# Mutating a nanobody against a Blautia protein

The target was the alpha amylase C-terminal domain-containing protein from Blautia.

Target sequence: MYAFLRKSDKEEILTVLNFDSIDLHNYEIQLPKHKHAVLLLDSNSKLFGGPGTNHYTFKNGSLELQIGHFSGQYFLLK

Starting nanobody, numbered sequentially: EVQLQASGGGLVQPGGSLRLSCAASGITLSTFQTSWYRQAPGKQREVVATILNKDLITYQDSVEGRFTISRDMAKNTVYLQMNSLKPEDTAVYFCNARSQGRRLLDYWGQGTQVTVSS

Computed backbone of the complex, before any changes:
């Protein structure tokens, strides 16, 4: 698993990459600066021929996500 | 046996600096998300700094620019450098290591007291 932030003038984008051969179901990232996360892109989505977009929650500065094997996700952080 | 040993707290004047250390045994910190939490009297424990990897280091707004989280992989230790300390930074500070892979693991160190007062 690898993750990084990209900042622009008004946006922070979190990229999450799962390089493992297993799906992860309760992957948690602490993001104490932000109040909201919006999933912009999931490489598992049906738009990319995948099985479907994964679920996530964001509560109290904690992003809990599901991410498929060999997959990536983009989140807009607010 | 997994242990996280937090140290480096103390009494400092406003504007002072402290460096907290959290030495790990029984795990390799590079495979964990490592965080510093703090708890002030009568308040809930809150996360102040988190490092997942070198490209994901985040801070609570109130400490950003003043606190720096880092890791020394050779010493298997996570640090919190605290500069420009304020009375509102007074709390018990805890280190946490949380698994990000195949198993959900969650380890806590004992707290170290930081007191900032004139």

All structures and binding effects were computed from predicted interfaces, and none was measured.

## CDR2 and the target's N-terminal strand

Round 1 changed the binder's L to W at position 52, D to I at 55 and R to E at 102. On the target, L52 had touched A3, D55 had hydrogen-bonded to Y2 and the L5 backbone, and R102 had formed a salt bridge with D20. Predicted affinity fell sharply, and the binder could not be placed reliably. Putting an acid near D20 may have contributed.

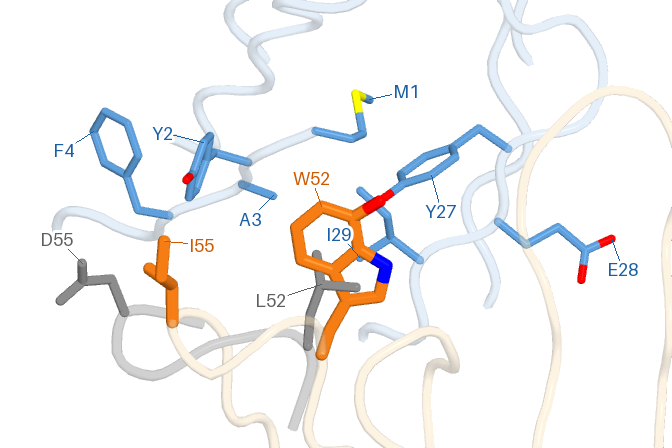
Binder L to W at 52 and D to I at 55 near target Y2, A3 and F4, with old side chains gray, new ones orange and target residues blue. Only one of the repeated predictions is pictured each time, with dashes for its possible hydrogen bonds; the discussion ignores those that don't recur across predictions.

Round 2 tried K to R at position 54, where lysine had grazed target Y2. The mutation was predicted to be neutral and was not kept. Arginine found no stable partner, suggesting that this side chain contributed little.

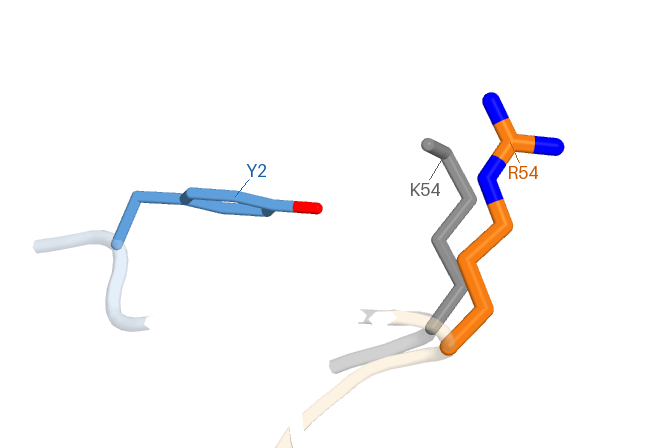
Binder K to R at 54, beside target Y2.

Round 3 combined D to S at position 55, T to L at 58 and Q to I at 100. D55 and Q100 had hydrogen-bonded to target Y2 and Y27 respectively, while T58 had rested against target L31 and P32. The predicted loss was large, and the structure was too uncertain to explain it.

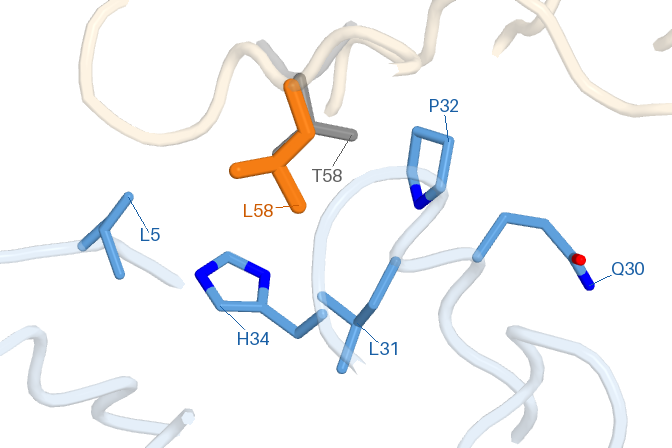
Binder T to L at 58, near target L31 and P32.

Round 4 made S to Q at position 35, L to V at 56 and R to F at 102. On the target, S35 had brushed Q30, L56 had covered A3, F4 and L5, and R102 had met D20 and I22. The set was predicted to weaken binding. No dependable pose emerged, though phenylalanine could not have preserved the salt bridge.

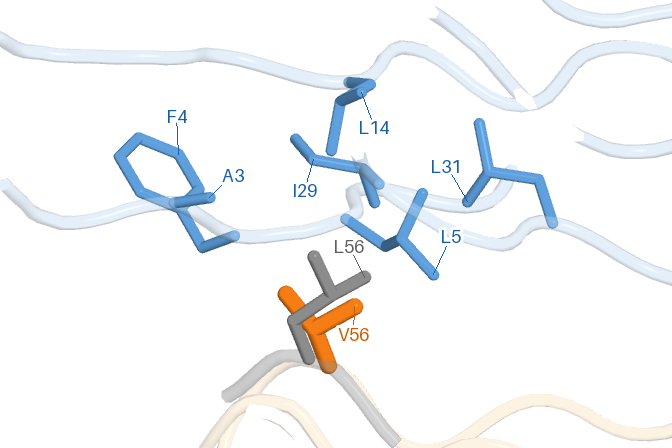
Binder L to V at 56, near target A3, F4 and L5.

## CDR2 between the target's strands

Round 5, still on the starting design, introduced T to N at position 50, T to L at 58 and L to H at 104. On the target, T50 had touched Q30, T58 had touched L31 and P32, and L104 had skimmed N26. Predicted affinity rose, and this variant became the incumbent. N50 added a hydrogen bond to the Q30 backbone, while L58 and H104 kept their predecessors' partners. An amide suits exposed strand backbone and plausibly helped, although it was not tested alone.

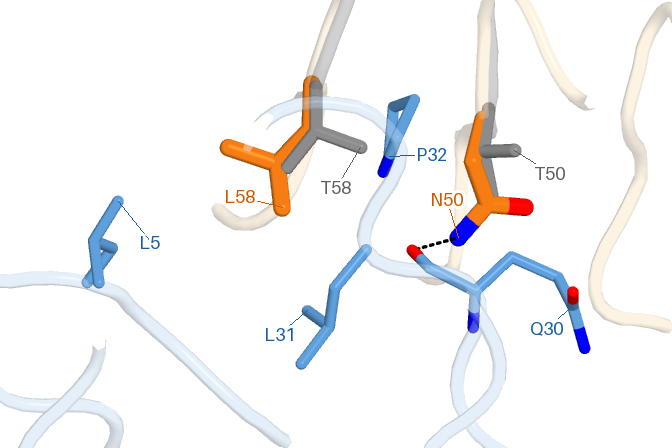
Binder T to N at 50 and T to L at 58, near target Q30, L31 and P32.

Round 6 paired L to M at position 52 with N to S at 53. In the incumbent, L52 lay against target Y27 and I29, and N53 touched target Y2 and hydrogen-bonded to the A3 backbone. The result was a predicted loss. M52 reached A3 and Y27, but S53 made only faint contact, probably being too short to keep the bond.

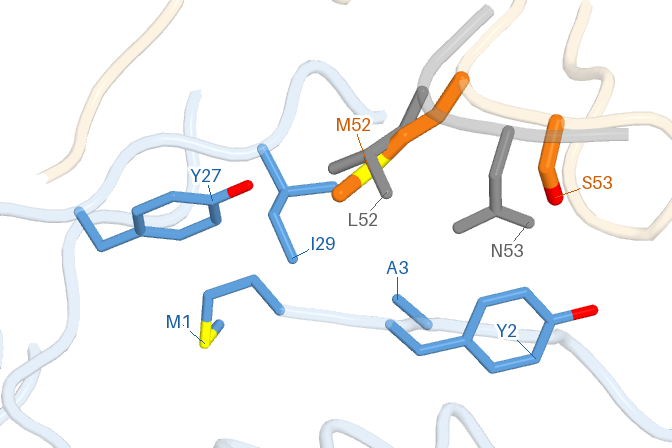
Binder L to M at 52 and N to S at 53, near target Y2, A3 and Y27.

Round 7 brought D to W at position 55, Y to W at 59 and G to A at 101. D55 had hydrogen-bonded to target Y2; Y59 had only grazed target P32 and K33, and G101 target I22 and L24. The combination was predicted to be very damaging. Added bulk may have obstructed docking, but there was no reliable pose to confirm it.

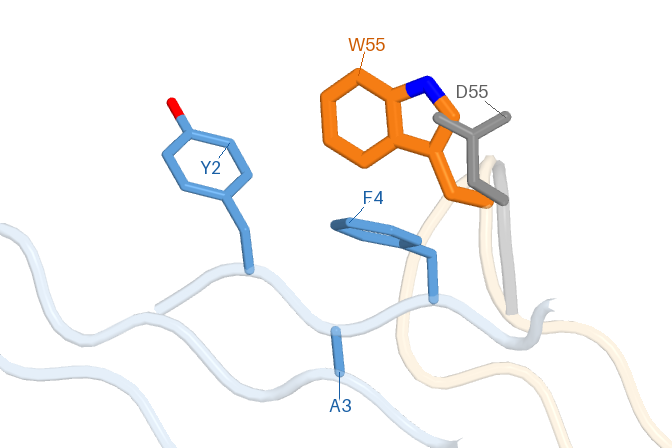
Binder D to W at 55, near target Y2, A3 and F4.

Round 8 changed N to D at position 50, N to T at 53 and R to Y at 98. The asparagines had bonded to the target backbone at Q30 and A3, and R98 had formed a salt bridge with target E28. Predicted affinity dropped steeply, leaving the binder's placement uncertain. Disturbing several polar anchors together was a likely cause.

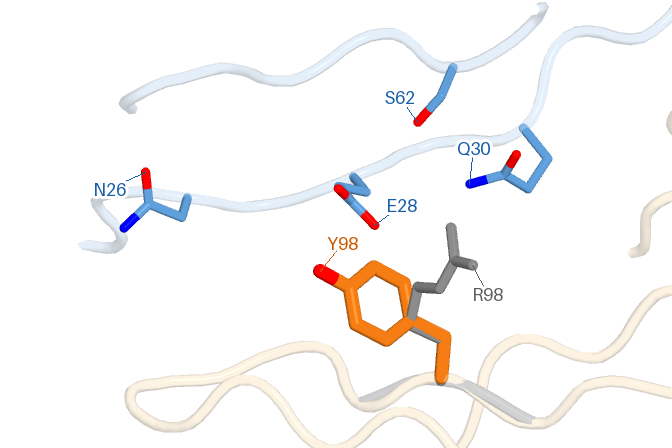
Binder R to Y at 98, overlaid on the incumbent's pose near target N26, E28 and Q30.

Round 9 reverted N to T at position 50 and added D to S at 55. The old residues had hydrogen-bonded to the target's Q30 backbone and Y2 respectively. Binding was predicted to weaken. S55 kept the Y2 bond, whereas T50 touched target Q30 and P32 without bonding, which pointed tentatively to position 50.

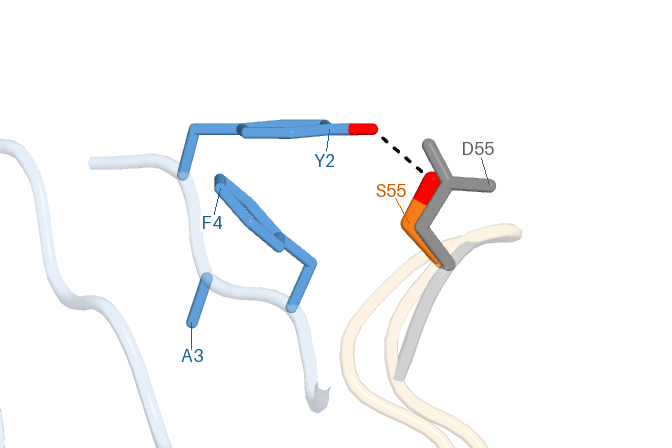
Binder D to S at 55, near target Y2, A3 and F4.

Round 10 tested L to Q at position 56, where leucine had nestled among target A3, F4 and L14. Predicted affinity fell. Q56 touched target F4 and L5 and bonded to the L5 backbone, but left A3 and L14, while binder D55 lost target Y2. The new bond apparently did not repay those losses.

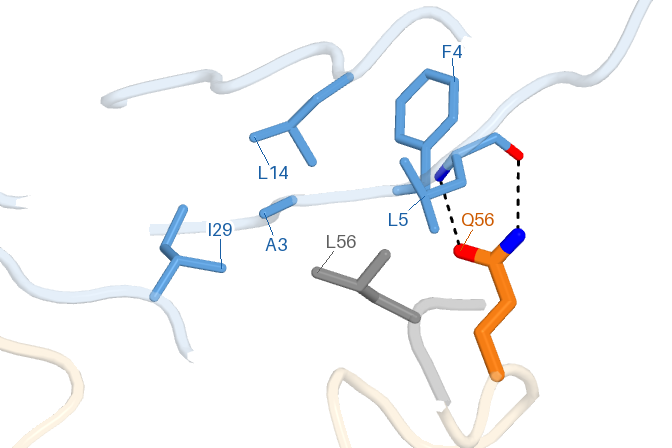
Binder L to Q at 56, near target A3, F4, L5 and L14.

Round 11 made N to P at position 53, the residue touching target Y2 and bonded to the A3 backbone. A large predicted loss followed. Proline held no lasting contact, and binder D55 and L56 lost target Y2 and F4 respectively. Proline cannot donate a hydrogen bond and restricts the backbone, so it probably both removed an anchor and distorted CDR2.

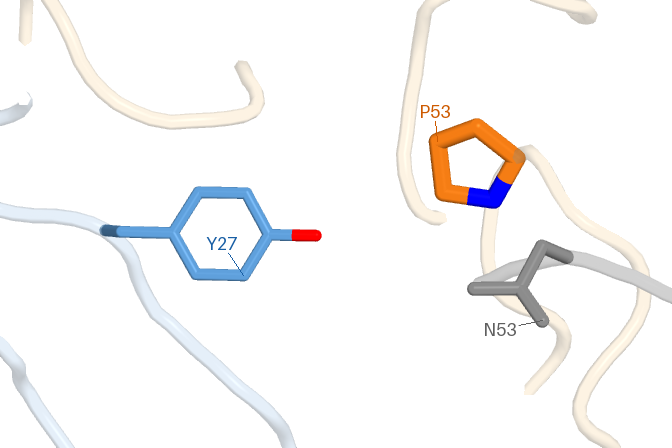
Binder N to P at 53, with the incumbent overlaid on the variant's pose and target Y27 drawn.

Round 12 joined L to K at position 52 with R to Y at 102. L52 had contacted target Y27 and I29, and R102 target I22. The pair was predicted to weaken binding greatly, and no trustworthy pose remained. Burying lysine's charge in a largely nonpolar patch may have been costly.

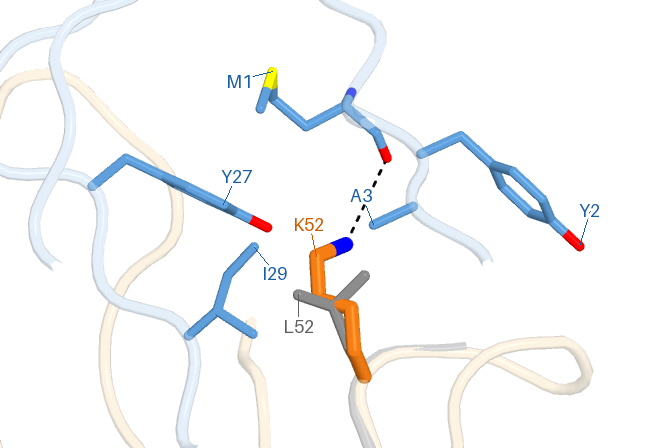
Binder L to K at 52, near target A3, Y27 and I29.

Round 13 reverted L to T at position 58, where leucine had leaned on target L31 and P32. This was predicted to be advantageous and gave a new incumbent. T58 made only light contact, but binder D55 gained target F4 and binder L56 gained target L5, so the smaller residue perhaps let CDR2 settle against that strand. The gain in round 5 therefore seemed to belong to N50, H104 or both.

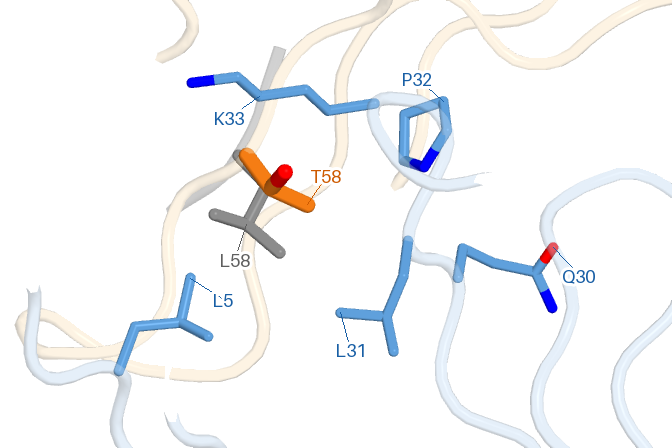
Binder L to T at 58, near target L5, L31 and P32.

## CDR3 alongside CDR2

Round 14 combined L to Y at position 52, R to D at 98 and G to R at 101. On the target, L52 had touched A3, R98 had paired with E28, and G101 had brushed I22 and L24. Predicted affinity fell heavily. Y52 bonded to the target's Q30 backbone and R101 paired with target D20, but D98 had no partner, and binder Q33 and N50 lost their bonds to the target backbone. The new contacts appeared to be poor substitutes for that network.

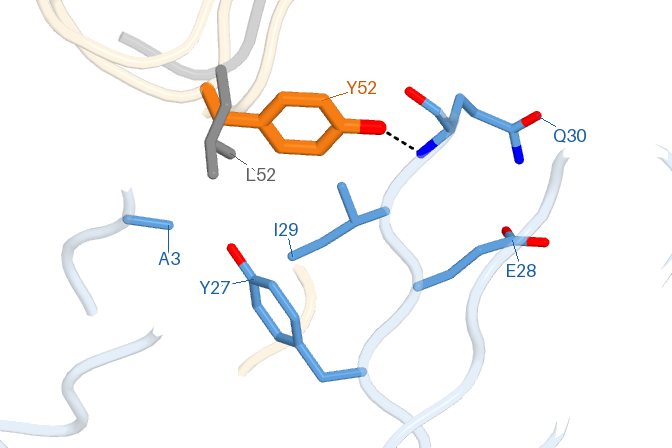
Binder L to Y at 52, near target A3, I29 and Q30.

Round 15 made L to S at position 56 and Q to M at 100. L56 had contacted target A3, F4, L5, L14 and I29; Q100 had touched target Y27 and bonded to the E28 backbone. The pair was predicted to strengthen binding, and both mutations were kept. S56 bonded to the L5 backbone, M100 met target M1 through packing and a backbone hydrogen bond, and binder N53 also bonded to M1. Glutamine at 56 had bonded to L5 too without a gain, so serine's small size or the M1 contacts may have made the difference.

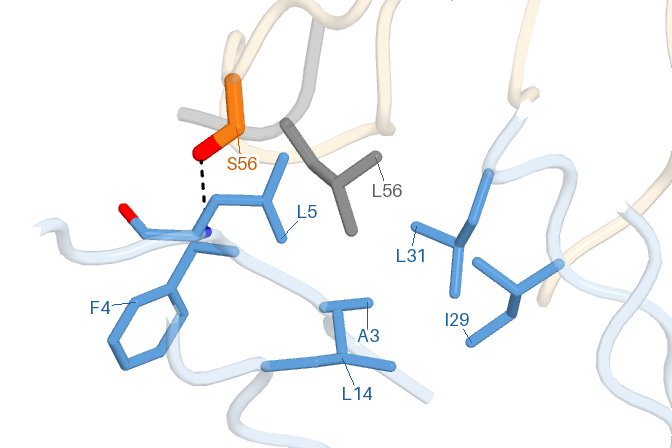
Binder L to S at 56, near target A3, F4, L5 and L14.

Round 16 tried S to Y at position 35, T to D at 58 and G to R at 101. On the target, S35 had grazed Q30, T58 had touched L5 and P32, and the G101 backbone had bonded to Y27. The predicted loss was large. Y35 bonded to the Q30 backbone, and D58 and R101 formed salt bridges with target K7 and D20. However, D58 sat near the like charge of target E12, and binder Q33 again lost its bonds to the strand, which probably outweighed the additions.

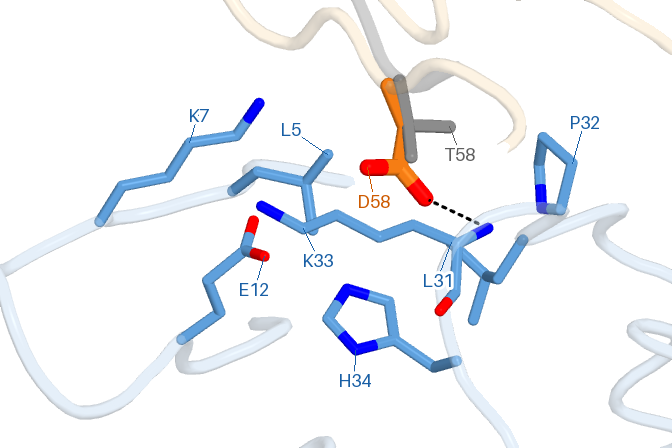
Binder T to D at 58, near target K7, E12, P32 and K33.

## The whole interface

The best design came from round 15, with a large predicted gain over the start. It carried T to N at position 50, L to S at 56, Q to M at 100 and L to H at 104.

Final sequence: EVQLQASGGGLVQPGGSLRLSCAASGITLSTFQTSWYRQAPGKQREVVANILNKDSITYQDSVEGRFTISRDMAKNTVYLQMNSLKPEDTAVYFCNARSMGRRHLDYWGQGTQVTVSS

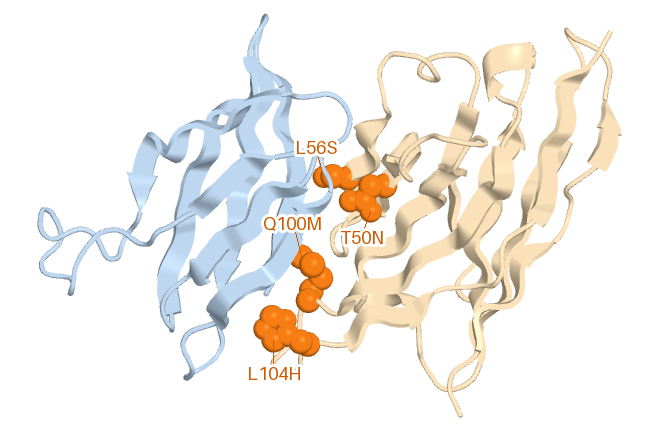
The final complex, with the target pale blue, the binder pale orange and side chains that differ from the start as orange spheres.

The predictions favored a binder that hydrogen-bonded to the target's strand backbones: amides at 33 and 50 for the stretch from E28 to Q30, asparagine at 53 for A3, and serine at 56 for L5, the last alongside methionine at 100 against target M1. Around these, they favored a moderate hydrophobe at 52, threonine over leucine at 58, and complementary charges, with binder R98, R102 and E64 facing target E28, D20 and K33.

They argued most directly against proline at 53 and glutamine at 56. Replacing L52, R98, G101 or R102 always accompanied a predicted loss, though only in combined mutations. New salt bridges were not favored when they came with the loss of Q33's hydrogen bonds to the target backbone.